Engineer: The target is a DUF551 domain-containing protein, with this sequence: MTDMKQQVRKTLDSVTMPPLIGPLADLPDHVKQVVEAYGRACAREAIVAALRAAPEWQPIETAPENKLVVVGWMDDEGADRQEFDYIEDGLWIHHADLVEHAQMVAPPGSKMPKEQPPYQWWIDLPAFPAARPRGVKDAT

The starting minibinder is: MSEEALRELSRRLRRRIRILRQMMRYFDYQWIRRAGPPSFSDHDYRMYYFLRSRLEEYQDALRELQ

Backbone model:
Amino acid sequence: MTDMKQQVRKTLDSVTMPPLIGPLADLPDHVKQVVEAYGRACAREAIVAALRAAPEWQPIETAPENKLVVVGWMDDEGADRQEFDYIEDGLWIHHADLVEHAQMVAPPGSKMPKEQPPYQWWIDLPAFPAARPRGVKDAT
Amino acid sequence: MSEEALRELSRRLRRRIRILRQMMRYFDYQWIRRAGPPSFSDHDYRMYYFLRSRLEEYQDALRELQ
């Protein structure tokens, strides 16, 4: 909660408010100040709503069952990695499928994935667009 | 196998199919967003075909239960 309050302020401070134009430009200065304050208050509420709707990374121990999420970890070389996965009965199913597949098809001497996934964090999936853009072809 | 066990297995397969379709949608969306021939890495191609193959396996298994 405190972290969100600071993030809202930082975001709002970075926004360049548009100048008052047209009939609004002709208002007395004290009225313009009220309009601009209202505009900032509206912007603040919009930012709060957007941050509440935005997913944030969470510790892997809190990942939900039976729901596709994005998982993340830092690999041995310090690079951030991401993948899709989901838990079923305490087991990360996509990872288990990858381990099974690698065991069946990997050439001898290949580096095999570990049975335990390296996941450290999870986040909700981003929303898909409501409809496909016109003219886009399905490649699969 | 008991009727309860068959119902649970069917439920599990349907969930896995639904989730695989969600994953596949992200691959389709990537192709659409790029607006041209895919520049998938070898990893991306292998993952796509792996997901597609797994989806078919689960769909076949579900059909055999019905």

All structures and binding effects here are computed predictions, not laboratory measurements.

If you try Phe50 to Trp in the binder, what outcome do you anticipate?

Analyst: A decline in predicted binding. Phe50, on the binder's second helix, rests against the target's His94, Asp97, Leu98 and His101, all on a helical stretch. Trp keeps the first three but loses His101, which suggests that the larger ring fits this surface less well. A new hydrogen bond from binder His43 to target Glu83 does not make up the difference, and the starting design remains the running best.

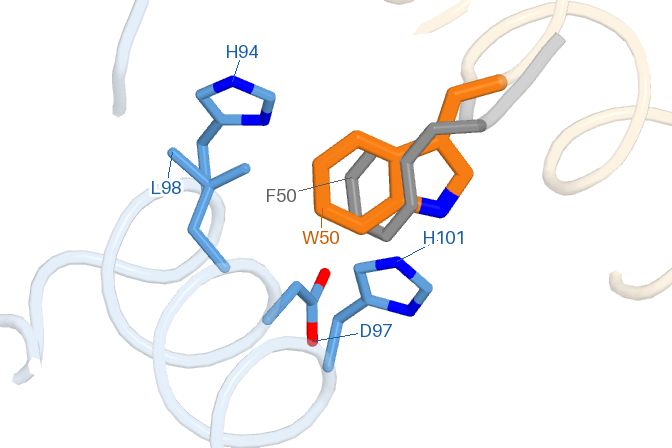
Phe50 to Trp, with the old side chain in gray, the new one in orange, and target His94, Asp97, Leu98 and His101 in blue. Dashes in these pictures mark polar contacts in a single prediction; the description keeps to bonds found in a majority of the models.

Engineer: Consider Leu51 to Ala. Does it raise, lower or preserve binding?

Analyst: It raises predicted binding, making this design the running best. Both side chains only graze target His94 from the second helix, so the contact changes lie elsewhere. Binder Arg16 now meets target Tyr86, which binder Met23 leaves, while binder Phe27 reaches target Phe84 and binder His43 hydrogen-bonds to target Glu83. A smaller side chain may let the helices settle differently against the target.

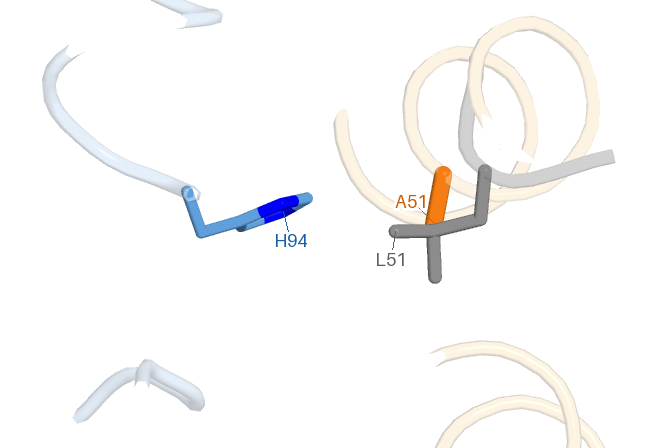
Leu51 to Ala, beside target His94.

Engineer: With Ala51 carried forward, tell me whether the Tyr26 to Gln variant gains or loses affinity.

Analyst: Neither; predicted affinity is about the same. Tyr26, on the first helix, lies against target Phe84, Pro126 and Phe128. Gln keeps Phe84 and trades the other two for Leu125, and binder Arg25 also loses target Phe128. Those loop contacts appear dispensable here, but the running best keeps Tyr.

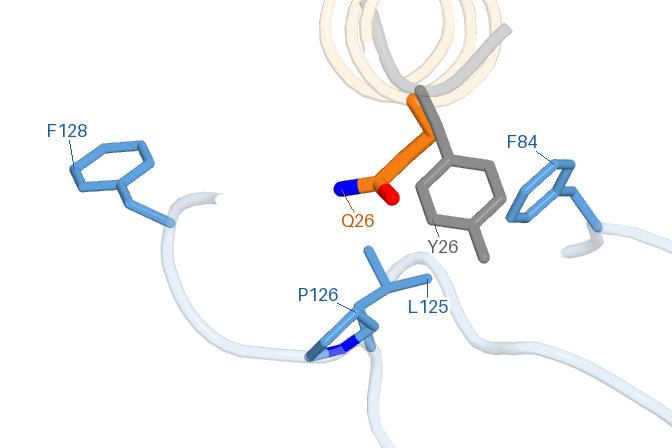
Tyr26 to Gln, with target Phe84, Leu125, Pro126 and Phe128.

Engineer: Does Asp28 to Ser improve recognition of the target?

Analyst: No; modelled recognition is essentially unaffected. Neither residue makes a lasting target contact from this first-helix position, so the charge seems to matter little. The running best stands.

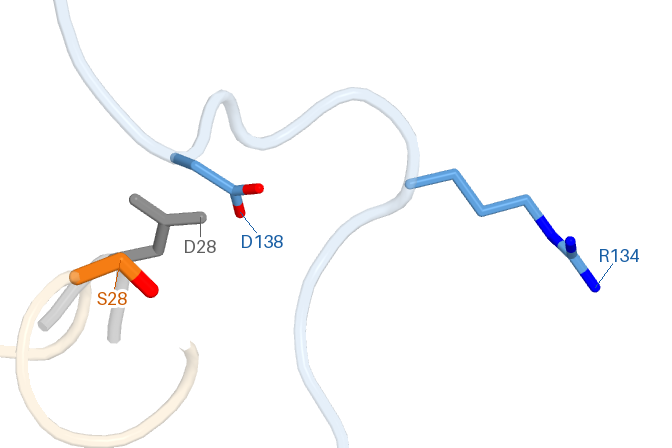
Asp28 to Ser, with target Arg134 and Asp138.

Engineer: What would you anticipate from Ala51 to Ser?

Analyst: Essentially no change in predicted binding. Ser turns a glancing contact with target His94 into a hydrogen bond, and binder Arg54 gains one to the backbone of target Asp97. Polar groups must give up water to pair with each other, which may cancel the benefit. Ala51 stays.

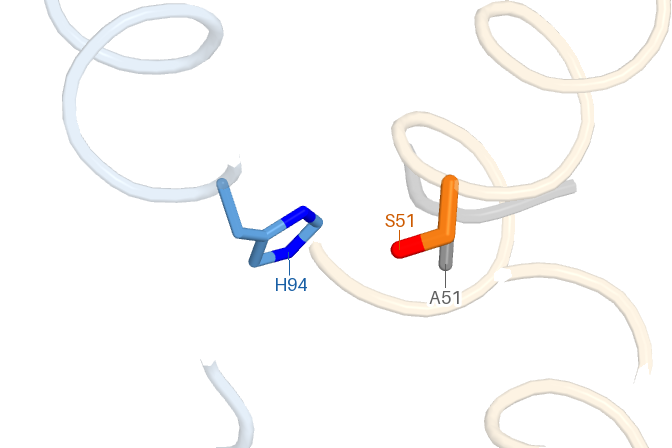
Ala51 to Ser, beside target His94.

Engineer: Consider Leu20 to Met. Is binding raised, lowered or preserved?

Analyst: The prediction is that it drops sharply. Leu20, on the first helix, only brushes target His94, whereas Met leans on target Tyr86. Binder Arg16 loses its packing against that tyrosine, and binder Arg12 and Arg15 lose theirs against target Glu88. The longer side chain may win its contact by displacing its neighbours, and the running best keeps Leu.

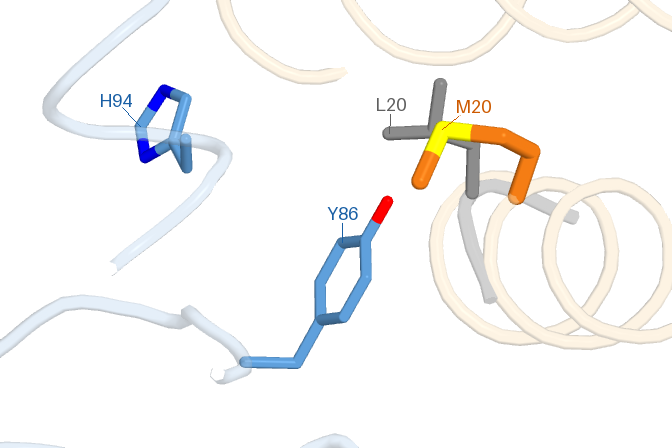
Leu20 to Met, with target Tyr86 and His94.

Engineer: Tell me whether a design combining Asp28 to Glu, Ile32 to Ala and His43 to Arg gains or loses affinity.

Analyst: It loses a great deal of predicted affinity and is set aside. Binder positions 28 and 32 have no stable target contact before or after. On the second helix, Arg43 replaces the histidine's hydrogen bond to target Glu83 with a salt bridge. Meanwhile, packing is lost between binder Arg15 and target Glu88, and between binder Arg16 and target Ile93. That loosening may contribute, but no single mutation can be blamed.

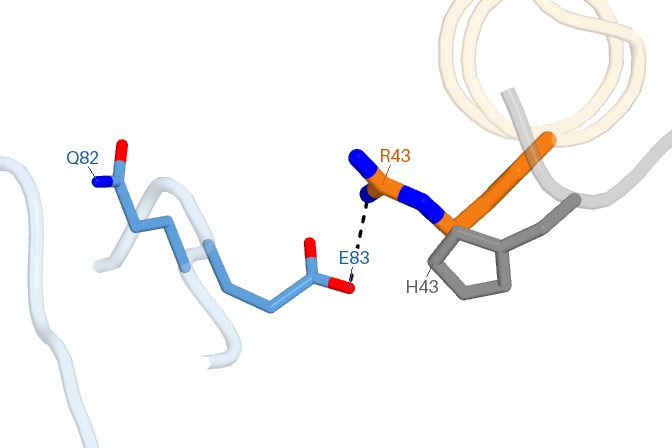
His43 to Arg, with target Gln82 and Glu83.

Engineer: Does Arg54 to Phe confer better recognition?

Analyst: No, computed recognition worsens greatly, so Arg54 stays. From the second helix, it lies against target Asp97 and forms salt bridges with both Asp97 and Glu100. Phe keeps only the packing. A rigid aromatic ring may suit this acidic patch poorly, though this design cannot separate the effect of shape from that of charge.

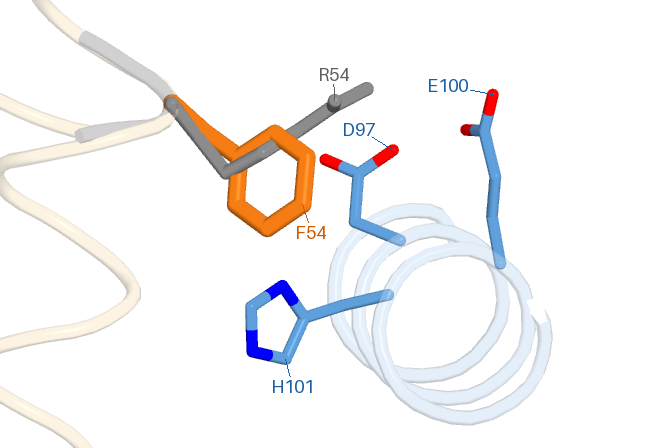
Arg54 to Phe, with target Asp97, Glu100 and His101.

Engineer: If you try Arg16 to Leu, His43 to Tyr and Met47 to His together, what do you expect?

Analyst: A steep predicted decline, with no reliable placement of the binder. In the running best, Arg16 touches target Tyr86 and Ile93 and pairs with Glu88. Binder His43 hydrogen-bonds to target Glu83, and binder Met47 skims target Glu83 and His94. Removing the arginine's salt bridge is a plausible cause, but the three effects cannot be separated. None is carried forward.

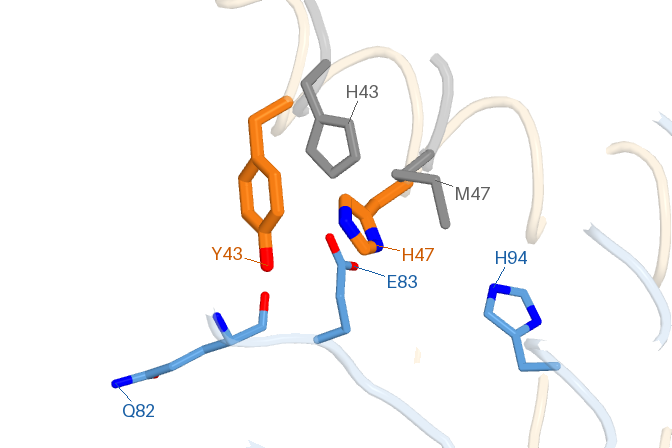
Met47 to His and His43 to Tyr, overlaid on the earlier design's pose, with target Gln82, Glu83 and His94.

Engineer: Consider Met47 to Arg alone. Does it raise, lower or preserve binding?

Analyst: It raises modelled binding, and this becomes the running best. Where Met hardly reaches the target, Arg extends from the second helix to lie along Glu83, on a target strand, and form a salt bridge. That pairing probably outweighs two losses: binder His43's hydrogen bond to the same glutamate, and binder Arg54's salt bridge to target Glu100.

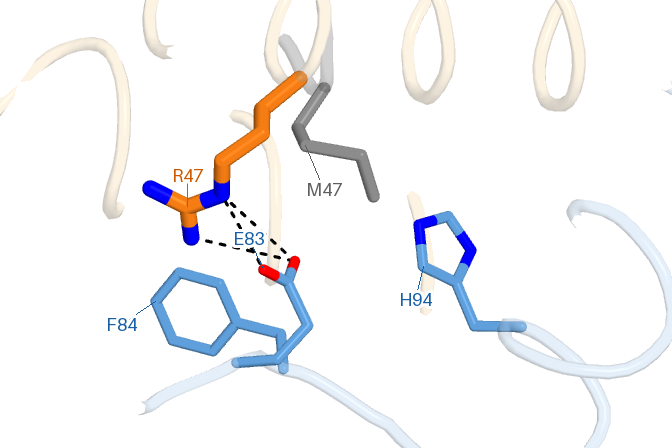
Met47 to Arg, with target Glu83, Phe84 and His94.

Engineer: On top of Ala51 and Arg47, tell me whether Tyr26 to Gln, Trp31 to Phe and His43 to Arg together gain or lose affinity.

Analyst: They gain predicted affinity, and all three join the running best. Gln26 keeps target Phe84 and Leu125 but gives up Phe128 and Pro126, including a hydrogen bond to the proline's backbone. Binder position 31 has no persistent contact either way. Arg43, unlike the now unengaged histidine, forms a salt bridge with target Glu83, despite the nearby positive charge of target Arg81. That bridge may help, but it is not isolated here, and it also appears in the earlier triple mutant that fares poorly.

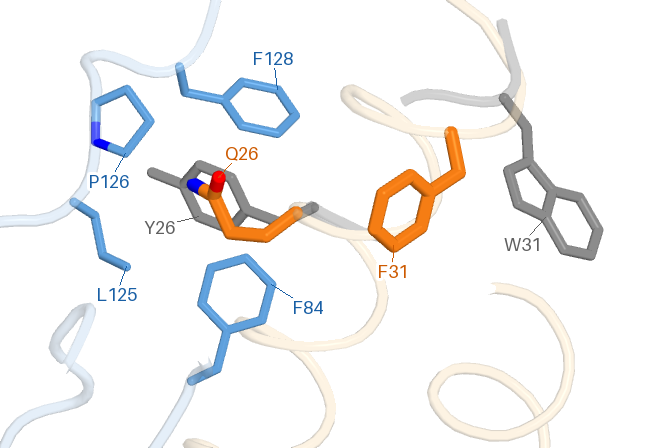
Tyr26 to Gln and Trp31 to Phe, with target Phe84, Leu125, Pro126 and Phe128.

Engineer: Does Phe27 to Tyr improve recognition?

Analyst: No, predicted recognition worsens, so Phe27 stays. Either ring sits against target Phe84 from the first helix, and binder Arg54 even regains its salt bridge to target Glu100. The contacts do not explain the decline, though the added hydroxyl might be awkward to bury.

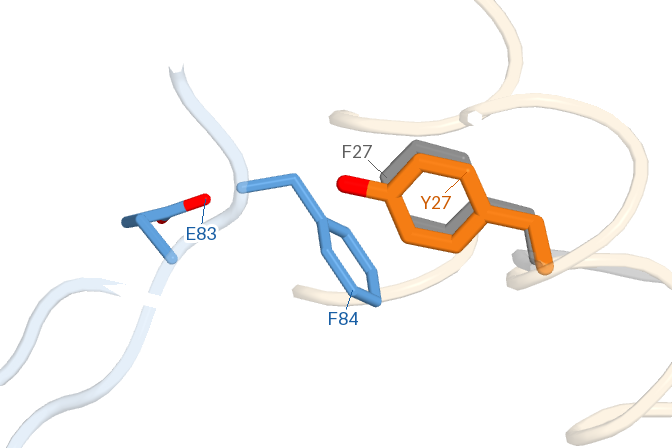
Phe27 to Tyr, with target Glu83 and Phe84.

Engineer: What outcome would you anticipate for Arg54 to Ile?

Analyst: Essentially no change in computed binding, and the running best keeps Arg. Ile still rests on target Asp97 but cannot form the salt bridge, so the charge appears unnecessary in this design. That hints that Phe's trouble here is its shape, although the two mutations are made in different backgrounds.

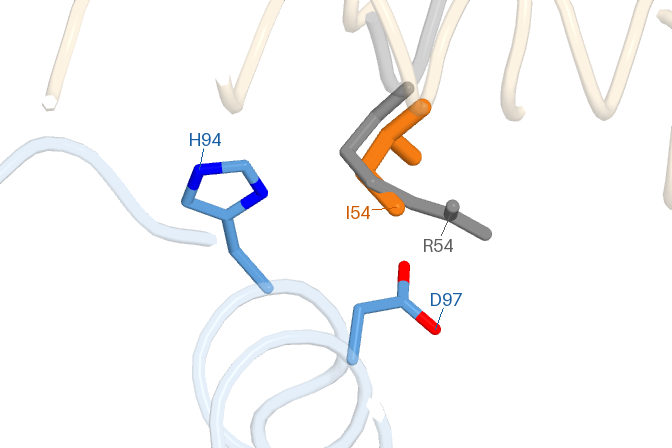
Arg54 to Ile, with target His94 and Asp97.

Engineer: Consider Gln22 to Glu, Glu57 to Lys and Gln66 to Glu together. What happens to binding?

Analyst: It is predicted to fall steeply, with no dependable binding arrangement, so the running best stands. Gln22, on the first helix, touches target Leu68 and Leu125, where a negative charge could be unwelcome. Binder Glu57, on the second helix, and Gln66, at the chain's end, have no regular target contact, but that does not rule them out as causes.

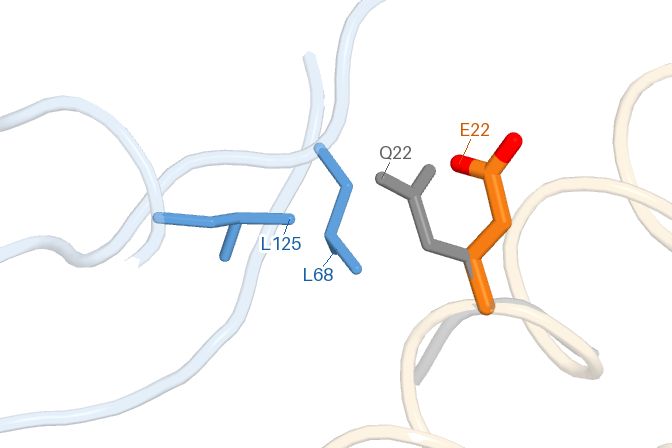
Gln22 to Glu, overlaid on the earlier design's pose, with target Leu68 and Leu125.

Engineer: Tell me whether the Arg33 to Ala variant gains or loses affinity.

Analyst: Neither; expected affinity is about level. This first-helix position makes no sustained target contact with either side chain, which probably explains the tolerance. The mutation is not kept.

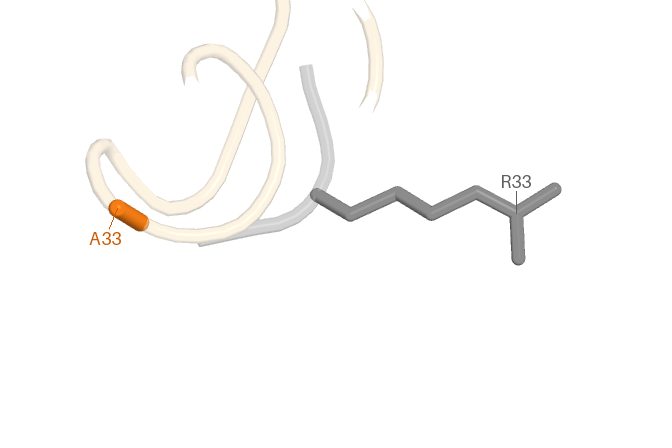
Arg33 to Ala, with the old binder overlaid on the new pose and no target residue near enough to draw.

Engineer: Does Glu57 to Lys by itself improve recognition?

Analyst: No, modelled recognition becomes much worse, and Glu57 stays. Glu has no firm target contact, whereas Lys meets target Tyr86 with the binder in a different pose. Reversing a charge on this arginine-rich binder may disturb its internal charge balance or favor another orientation. This mutation could be enough to account for the decline of the triple mutant containing it, without clearing the other two.

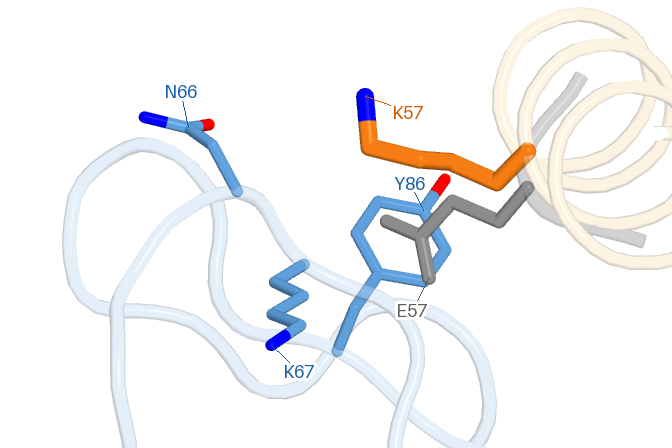
Glu57 to Lys, with the old binder overlaid on the new pose and target Asn66, Lys67 and Tyr86 drawn.

Engineer: If you try Phe50 to His, what do you anticipate?

Analyst: A large decline in predicted binding, so Phe50 stays. Phe spans target His94, Asp97, Leu98 and His101, while the His variant cannot be placed with any certainty. Since both the smaller, more polar His and the larger Trp do worse, this patch seems to prefer a nonpolar ring of Phe's size.

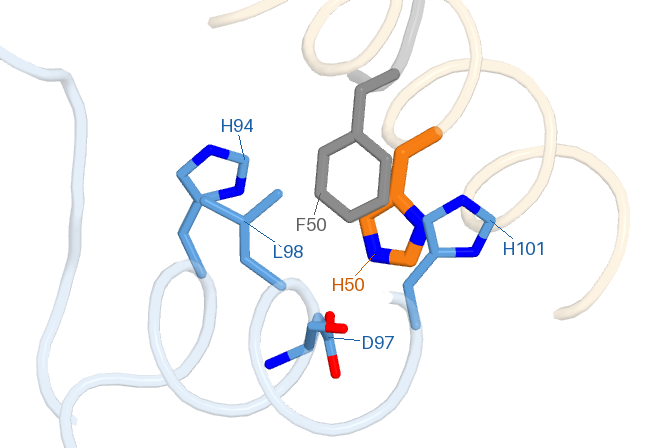
Phe50 to His, with target His94, Asp97, Leu98 and His101.

Engineer: Which design is best overall?

Analyst: The one carrying Tyr26 to Gln, Trp31 to Phe, His43 to Arg, Met47 to Arg and Leu51 to Ala. Its predicted binding is far better than the starting design's, and its interface is modelled with confidence. Its sequence is: MSEEALRELSRRLRRRIRILRQMMRQFDYQFIRRAGPPSFSDRDYRRYYFARSRLEEYQDALRELQ

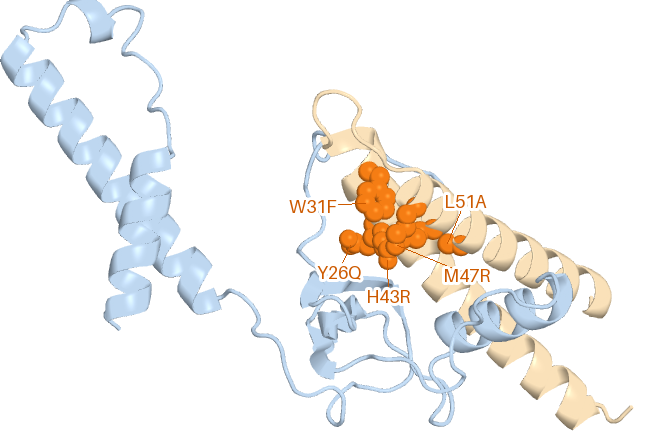
The final complex, with the target in pale blue, the binder in pale orange and side chains that differ from the start as orange spheres.

Engineer: What does this target want from a binder?

Analyst: The predictions favor nonpolar packing flanked by arginines that meet the target's acidic residues. On the binder's first helix, Arg12, Arg15 and Arg16 gather around target Glu88. Hydrophobic Ile19, Met23 and Phe27, with uncharged Gln22 and Gln26, cover target Leu68, Phe84, Tyr86 and Leu125, while binder Arg25 and Tyr29 reach target Phe128 and Pro129.

On the second helix, they favor Arg47 facing target Glu83, Phe at 50 and a small Ala or Ser at 51. Binder Arg43 shares that glutamate, though its own contribution is uncertain. Target Asp97 takes a hydrogen bond from binder Tyr58 and accepts either Arg or Ile at 54.

They disfavor Met at binder position 20, Tyr at 27, Trp or His at 50, Phe at 54 and Lys at 57. That last case shows that even a residue without a target contact can matter to predicted binding.